Mutating a minibinder against an ArsR/SmtB family regulator

Our target was a metalloregulator ArsR/SmtB family transcription factor from a Myxococcota bacterium.

Target sequence: MAGFDDLEYPAGVFKALSHAVRLYIMERLSEKDYCVQELTALIGYDISTVSKHLSVLKSAGLICSRRDGNCIYYSLKATCVTGFVSCIRAMNEKNTDSPDSCMCKTCDSED

Starting binder: GLSSKDKRRLRRLAKKLAEKHAKEAKSPKFKTFIRLMFFTLVKMVNEDGGEDVPFLINFLENLKSKSKGRRRRILKKMIKSFHELMKFVKKNQ

Modelled complex:
């Protein structure tokens, strides 16, 4: 990504992931598909709140849905989400860890 | 929300600040990260009014707290710029 204006899609993804509940949903869906009732039970919020978060993720292209019997199931759509999350974690890990760990000797070379 | 004119002004201001901070960074990955953060703020504000911008600020604060040297200084300036941009948003809503 060379310039600011080339960031529309990744910014949309980051915006969609900028909520604790939505991150939790993405983690659960990386394990298996879930219906809205199952996610609601795990999260502990009401179904309308969970459905809003699912809608945000679906609109961002991160998940998709299907009908299976009487339930609507959600699954991960964008496998690159794991790569994106790993990339963010790698940036955080390259910064200095806790005070009891070795200072990153490459910090000056990367910023 | 912001008028169409003010949405374009926000995007221009955010782009200007992103490039200013990106010039200070050495790493191409960190330059891209800086630009991504500012563009994400713009999308949050222009699409949804910016209610999740505090999440983004807290994320940057956490990264800053775990950073040293040049990276920490740049993150500090980015956070200040985010607050300045949100003042613009609040003034023009």
């Amino acid at each position: 990504m060379a310039g600011f204006d080339d960031l529309e899609y990744p910014a949309g993804v980051f915006k969609a992931l900028s909520h604790a509940v939505r991150l939790y949903i993405m983690e659960r869906l990386s394990e298996k598909d879930y219906c809205v009732q199952e996610l609601t039970a795990l999260i502990g919020y009401d179904i309308s709140t969970v459905s809003k978060h699912l809608s945000v993720l679906k609109s961002a292209g991160l998940i998709c849905s299907r009908r299976d019997g009487n339930c609507i199931y959600y699954s991960l759509k964008a496998t690159c989400v794991t790569g994106f999350v790993s990339c963010i974690r790698a940036m955080n890990e390259k910064n200095t860890d806790s005070p009891d760990s070795c200072m990153c000797k490459t910090c000056d070379s990367e910023d | 929300g912001l008028s169409s004119k003010d949405k374009r002004r926000l995007r221009r201001l955010a782009k200007k600040l992103a490039e200013k901070h990106a010039k200070e960074a050495k790493s191409p990955k960190f330059k891209t990260f800086i630009r991504l953060m500012f563009f994400t703020l713009v999308k949050m504000v222009n699409e949804d009014g910016g209610e999740d911008v505090p999440f983004l600020i807290n994320f940057l604060e956490n990264l800053k707290s775990k950073s040293k040297g040049r990276r920490r200084r740049i993150l500090k300036k980015m956070i200040k710029s985010f607050h300045e941009l949100m003042k613009f948003v609040k003034k023009n809503q």

Every structure and every effect on binding you will meet here was computed, and none was measured.

We began with D48G in the binder's helix 2, and per the model, binding moved downward. The aspartate had formed a salt bridge with target K15, and with glycine the complex could not be placed reliably. Losing the charge may have mattered, as may glycine's tendency to loosen helices.

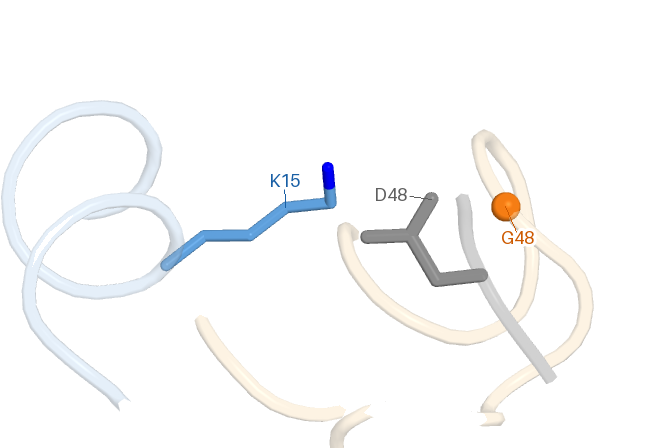
D48G beside target K15, with the old side chain gray, the new one orange and target residues blue. Here and below, any dashes link polar atoms that lie close in one sampled model; the description keeps to bonds found in a majority of the models.

What K68L produced was essentially unaltered predicted binding. Neither lysine nor leucine made lasting contact with the target from this loop, so we stayed with the starting design.

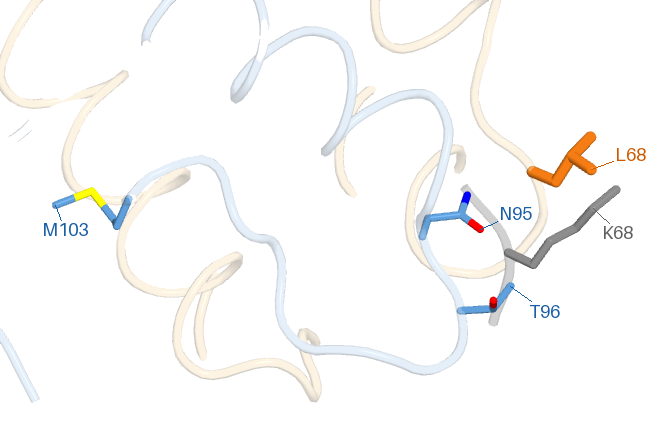
K68L with target N95, T96 and M103.

What happened to modelled binding with R35L was that it went up sharply. In helix 2, the arginine had lain against target F4, and leucine reached G3 as well. A compact nonpolar side chain probably suited that aromatic ring better than a charged one. Farther off, binder F55 gained target I88 and N92. This became the working design.

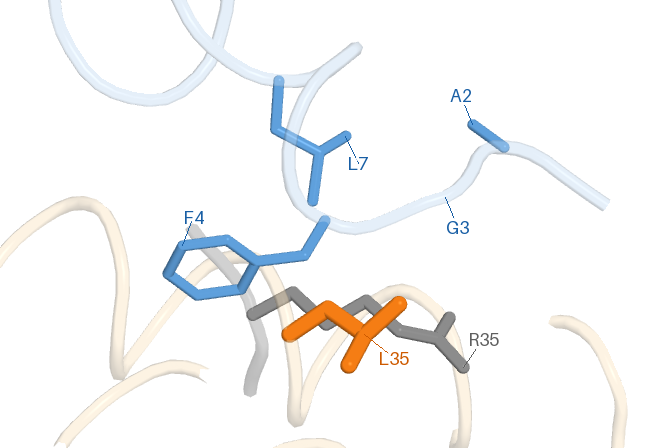
R35L with target A2, G3, F4 and L7.

As far as predicted binding went, L36H/F39Y was highly detrimental. In helix 2, L36 had covered target P10 and A11, while F39 had met F4, L7, E8 and A11. No dependable complex emerged. Both mutations brought polar groups to a largely nonpolar surface, and either could have been responsible.

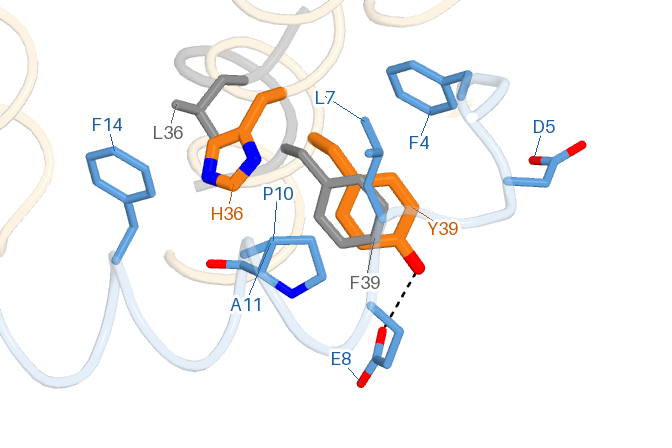
L36H/F39Y with target F4, L7, E8, P10 and A11.

Per the model, binding after A18M/F59Y fell far below that of the working design. A18, in helix 1, had touched target F4, and F59, in helix 3, had touched target F14 and M91. The binder's placement became uncertain. Extra bulk at 18 or a buried hydroxyl at 59 could have explained it.

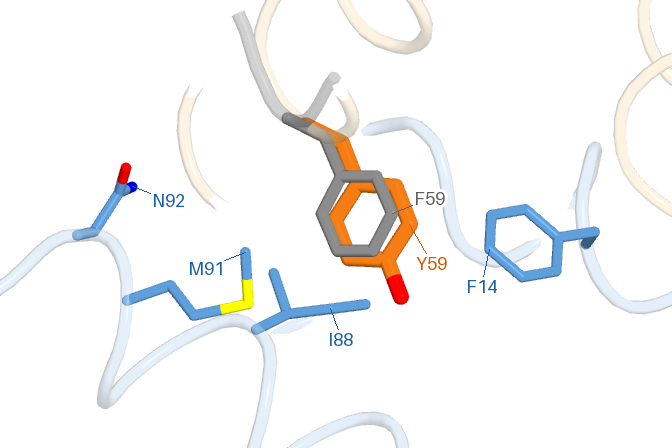
F59Y with target F14, I88, M91 and N92.

E47D produced about the same predicted binding. The shorter acid in helix 2 still touched target K15, but gave up both the salt bridge to it and an unfavorable approach to target E8. Perhaps those changes cancelled. We kept glutamate.

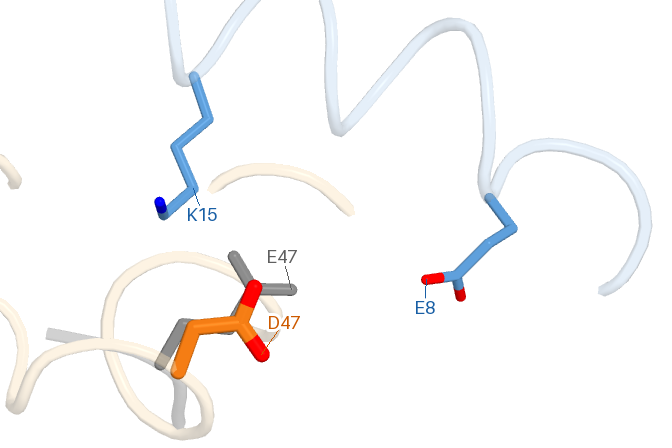
E47D with target E8 and K15.

With L35R/F39Q, modelled binding went down. The restored arginine still met target G3 and F4, while glutamine retained contact with F4, L7 and A11 and hydrogen-bonded to E8. That bond evidently did not make up for two lost hydrophobic side chains. Because this pair undid R35L, we could not blame glutamine in particular.

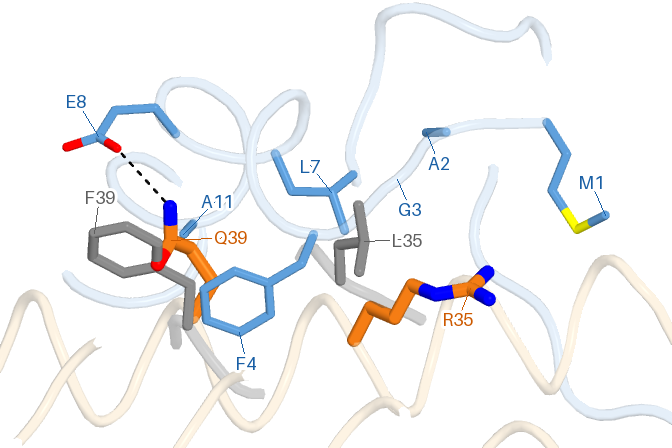
L35R/F39Q with target G3, F4, L7, E8 and A11.

For predicted binding, A18M alone was strongly detrimental. With methionine replacing the alanine against target F4, the model could not settle on a complex, which suggested there was little room there. This mutation was enough to account for the earlier A18M/F59Y result, leaving the tyrosine's effect unknown.

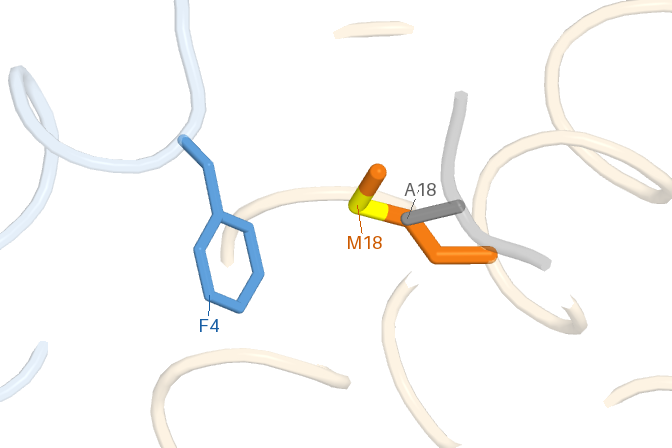
A18M beside target F4.

After F39L/F59I, the model had binding moving upward. L39 preserved the contacts with target F4, L7, E8 and A11, and I59 kept target F14 and M91 while adding N92. Elsewhere, binder T32 reached target L7, binder L36 reached target F14, and binder R11 formed a salt bridge with target E8. Smaller hydrophobic side chains may have let the helices settle closer, though the credit belonged to the pair. Both joined R35L in the working design.

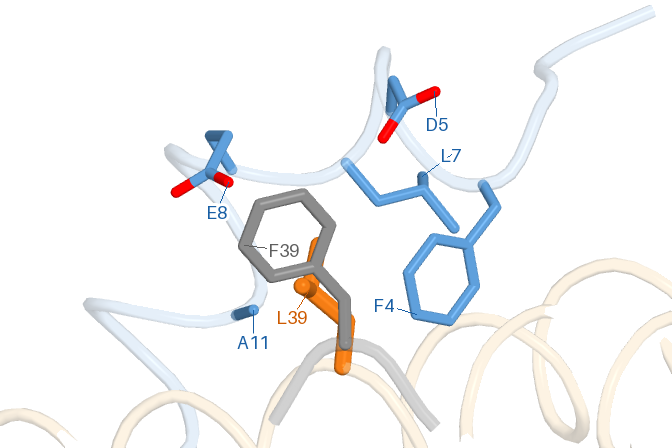
F39L with target F4, D5, L7, E8 and A11.

What A18L/F38W produced was much weaker predicted binding. A18 had rested against target F4, which F38 in helix 2 only grazed, and enlarging both left no trustworthy complex. That fitted the idea of crowding at 18, although the tryptophan may have contributed.

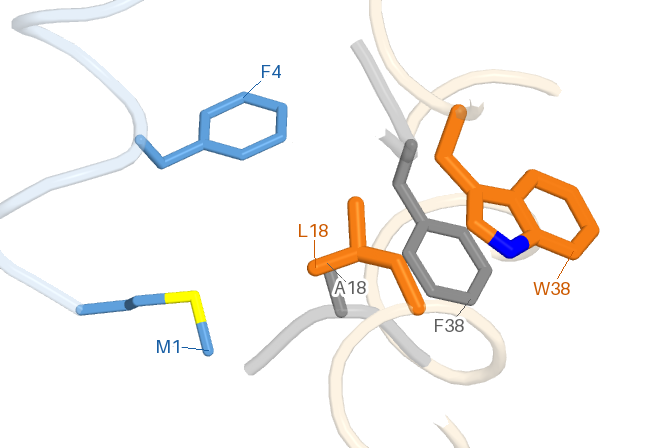
A18L/F38W with target M1 and F4.

With F30M/D52E, modelled binding stayed put. Position 30 in helix 2 had no persistent target contact with either residue. In helix 3, glutamate preserved the salt bridge to target R22, so charge seemed to matter more than length there. Binder R71 lost touch with target D108 at no evident cost. We kept neither mutation.

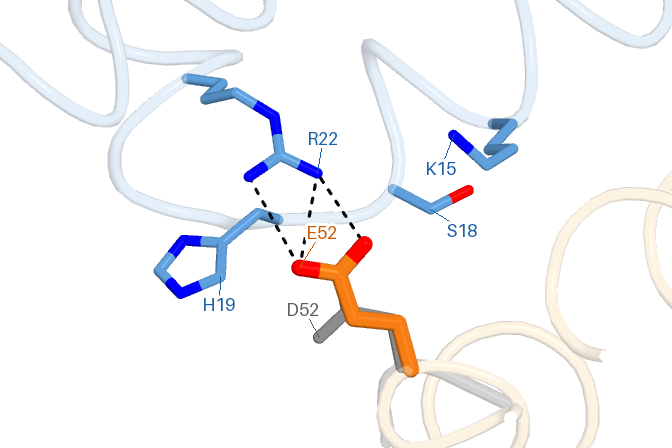
D52E with target K15, S18, H19 and R22.

As for E47R/L63T, it was very detrimental to predicted binding. E47 had paired with target K15, and L63 in helix 3 had rested on target M91. The new complex was too uncertain to read. Arginine could have repelled the lysine, and threonine could have covered the methionine poorly, but the trial did not separate these effects.

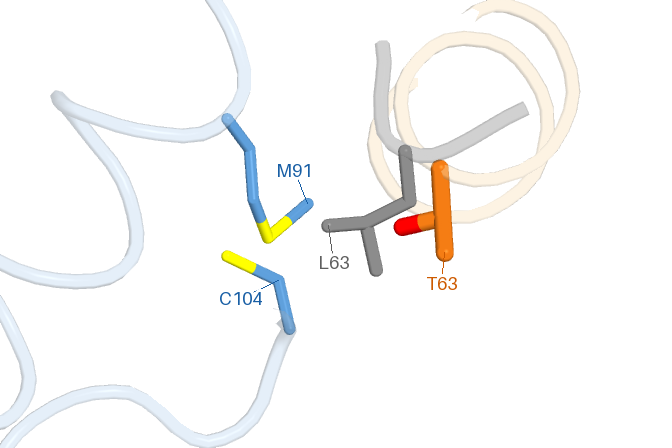
L63T with target M91 and C104.

Per the model, binding after G69I moved steeply downward. Neither residue held a target contact from this loop, yet the binder shifted. Its I74 and M78 met target M91, while its R11 lost the salt bridges to target D5 and E8 and its K15 left target F4. Possibly the loop needed a backbone shape that glycine allows and isoleucine resists.

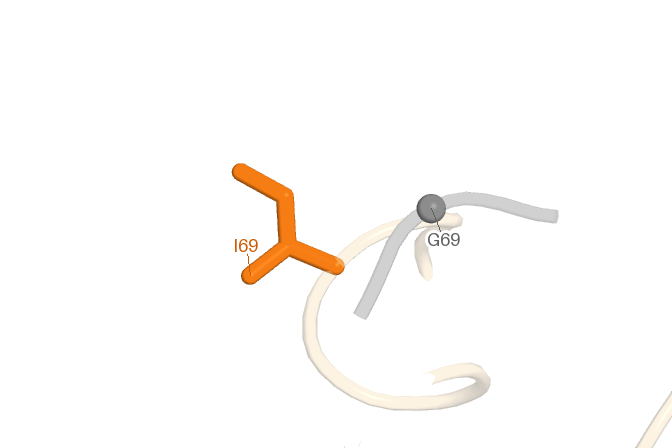
G69I, with the old binder laid onto the new pose and no target residue near enough to draw.

N58Y/N62W produced far weaker computed binding. These helix 3 asparagines had hydrogen-bonded to a target loop and the helix end before it: N58 to the side chain and backbone of N92, and N62 to the backbone of M91, N92 and E93. Tyrosine merely brushed N92, tryptophan leaned on M91, and binder F55 lost target H19, I88 and N92. The rings apparently could not replace small amides that matched exposed backbone.

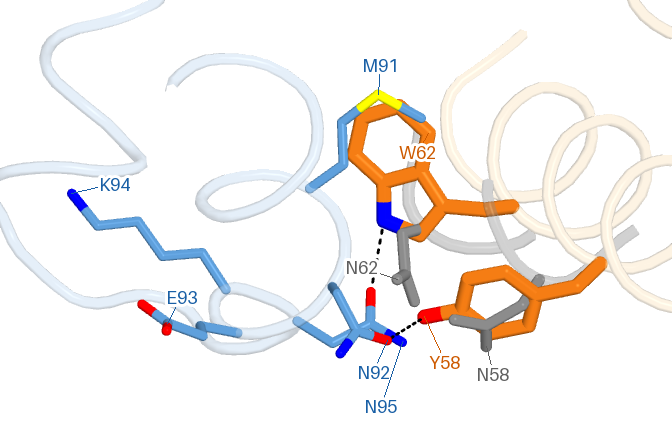
N58Y/N62W with target M91, N92, E93 and K94.

What happened with R11W/L39A was that predicted binding dropped a long way. In helix 1, tryptophan traded the salt bridges with target D5 and E8 for simple contact with F4 and D5. Alanine at 39 reached only target F4, leaving L7, E8 and A11 behind. Lost charge pairing and an underfilled patch were both plausible causes.

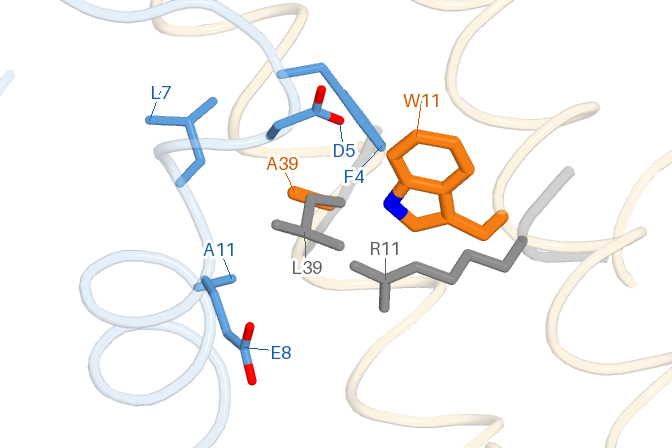
R11W/L39A with target F4, D5, L7, E8 and A11.

For modelled binding, M44Y/L63M was severely detrimental. M44 in helix 2 had lain along target K15, and L63 against target M91. With no reliable structure afterward, contacts could not tell us why. Both replacements of L63 had come with a second mutation, so its own importance remained open.

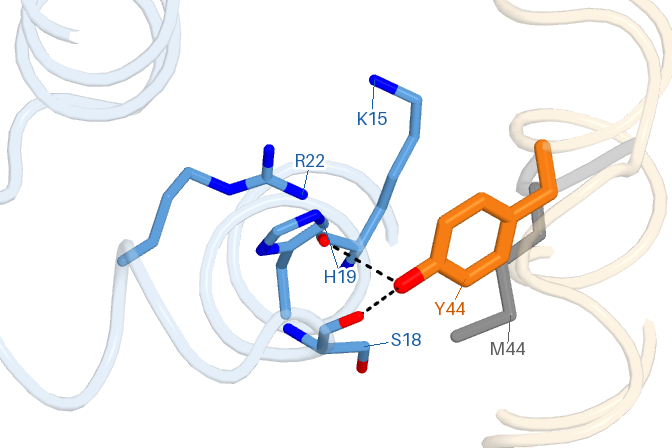
M44Y with target K15, S18, H19 and R22.

After K66G/R70M, the model moved binding neither appreciably up nor down. At the end of helix 3, glycine gave up the lysine's contact with target T96 and just skimmed D97. In helix 4, methionine lost the arginine's salt bridge to target D111. These outlying contacts seemed dispensable, and the working design stood.

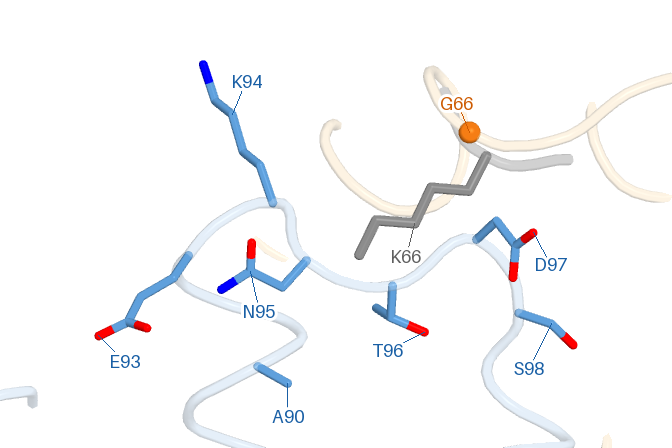
K66G with target K94, N95, T96 and D97.

What L39H produced was much weaker predicted binding. Histidine hydrogen-bonded to target E8 and the backbone of F4, but lost the leucine's contact with L7. Binder T32 also left target L7, binder L36 left target F14, and binder R11 lost its salt bridge to target E8. This single mutation suggested that a close nonpolar fit at 39 was worth more than added hydrogen bonds.

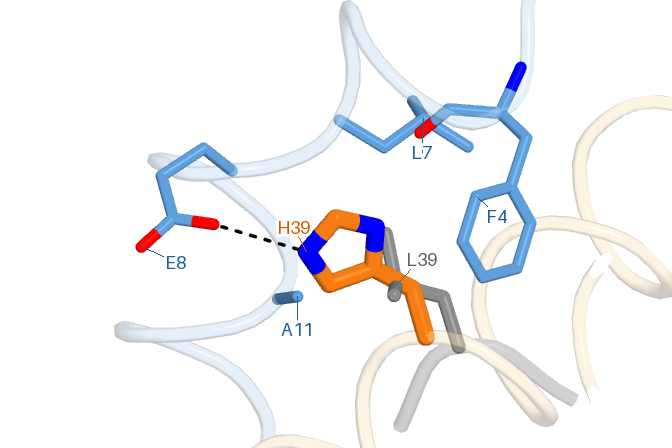
L39H with target F4, L7, E8 and A11.

The best design overall was therefore R35L/F39L/F59I, with a confidently modelled interface and far better predicted binding than the start.

Final binder: GLSSKDKRRLRRLAKKLAEKHAKEAKSPKFKTFILLMFLTLVKMVNEDGGEDVPFLINILENLKSKSKGRRRRILKKMIKSFHELMKFVKKNQ

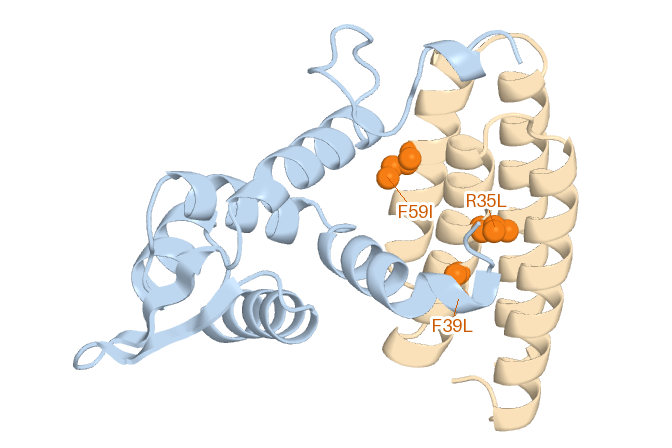
The whole final complex, with the target pale blue, the binder pale orange and side chains that differ from the start as orange spheres.

So what did this target want? The predictions favored medium-sized aliphatic side chains over its nonpolar surface: leucines at binder positions 35, 36 and 39 across target F4, L7, P10, A11 and F14, and isoleucine at 59 against target F14 and M91. Binder F55 and L63 extended that cover, and alanine suited the apparently tight space at 18.

Around that core, the favored design matched charges, with binder R11 facing target D5 and E8, acids at 47 and 48 facing target K15, and either acid at 52 facing target R22. Binder N58 and N62 supplied hydrogen bonds around target N92. The predictions argued against bulk at 18, polar or tiny residues at 39, aromatic replacements for the asparagine pair, and giving up D48 or the loop glycine at 69. Several of those warnings rested on paired mutations, and the clearest evidence came from single changes at 18, 35, 39, 48 and 69.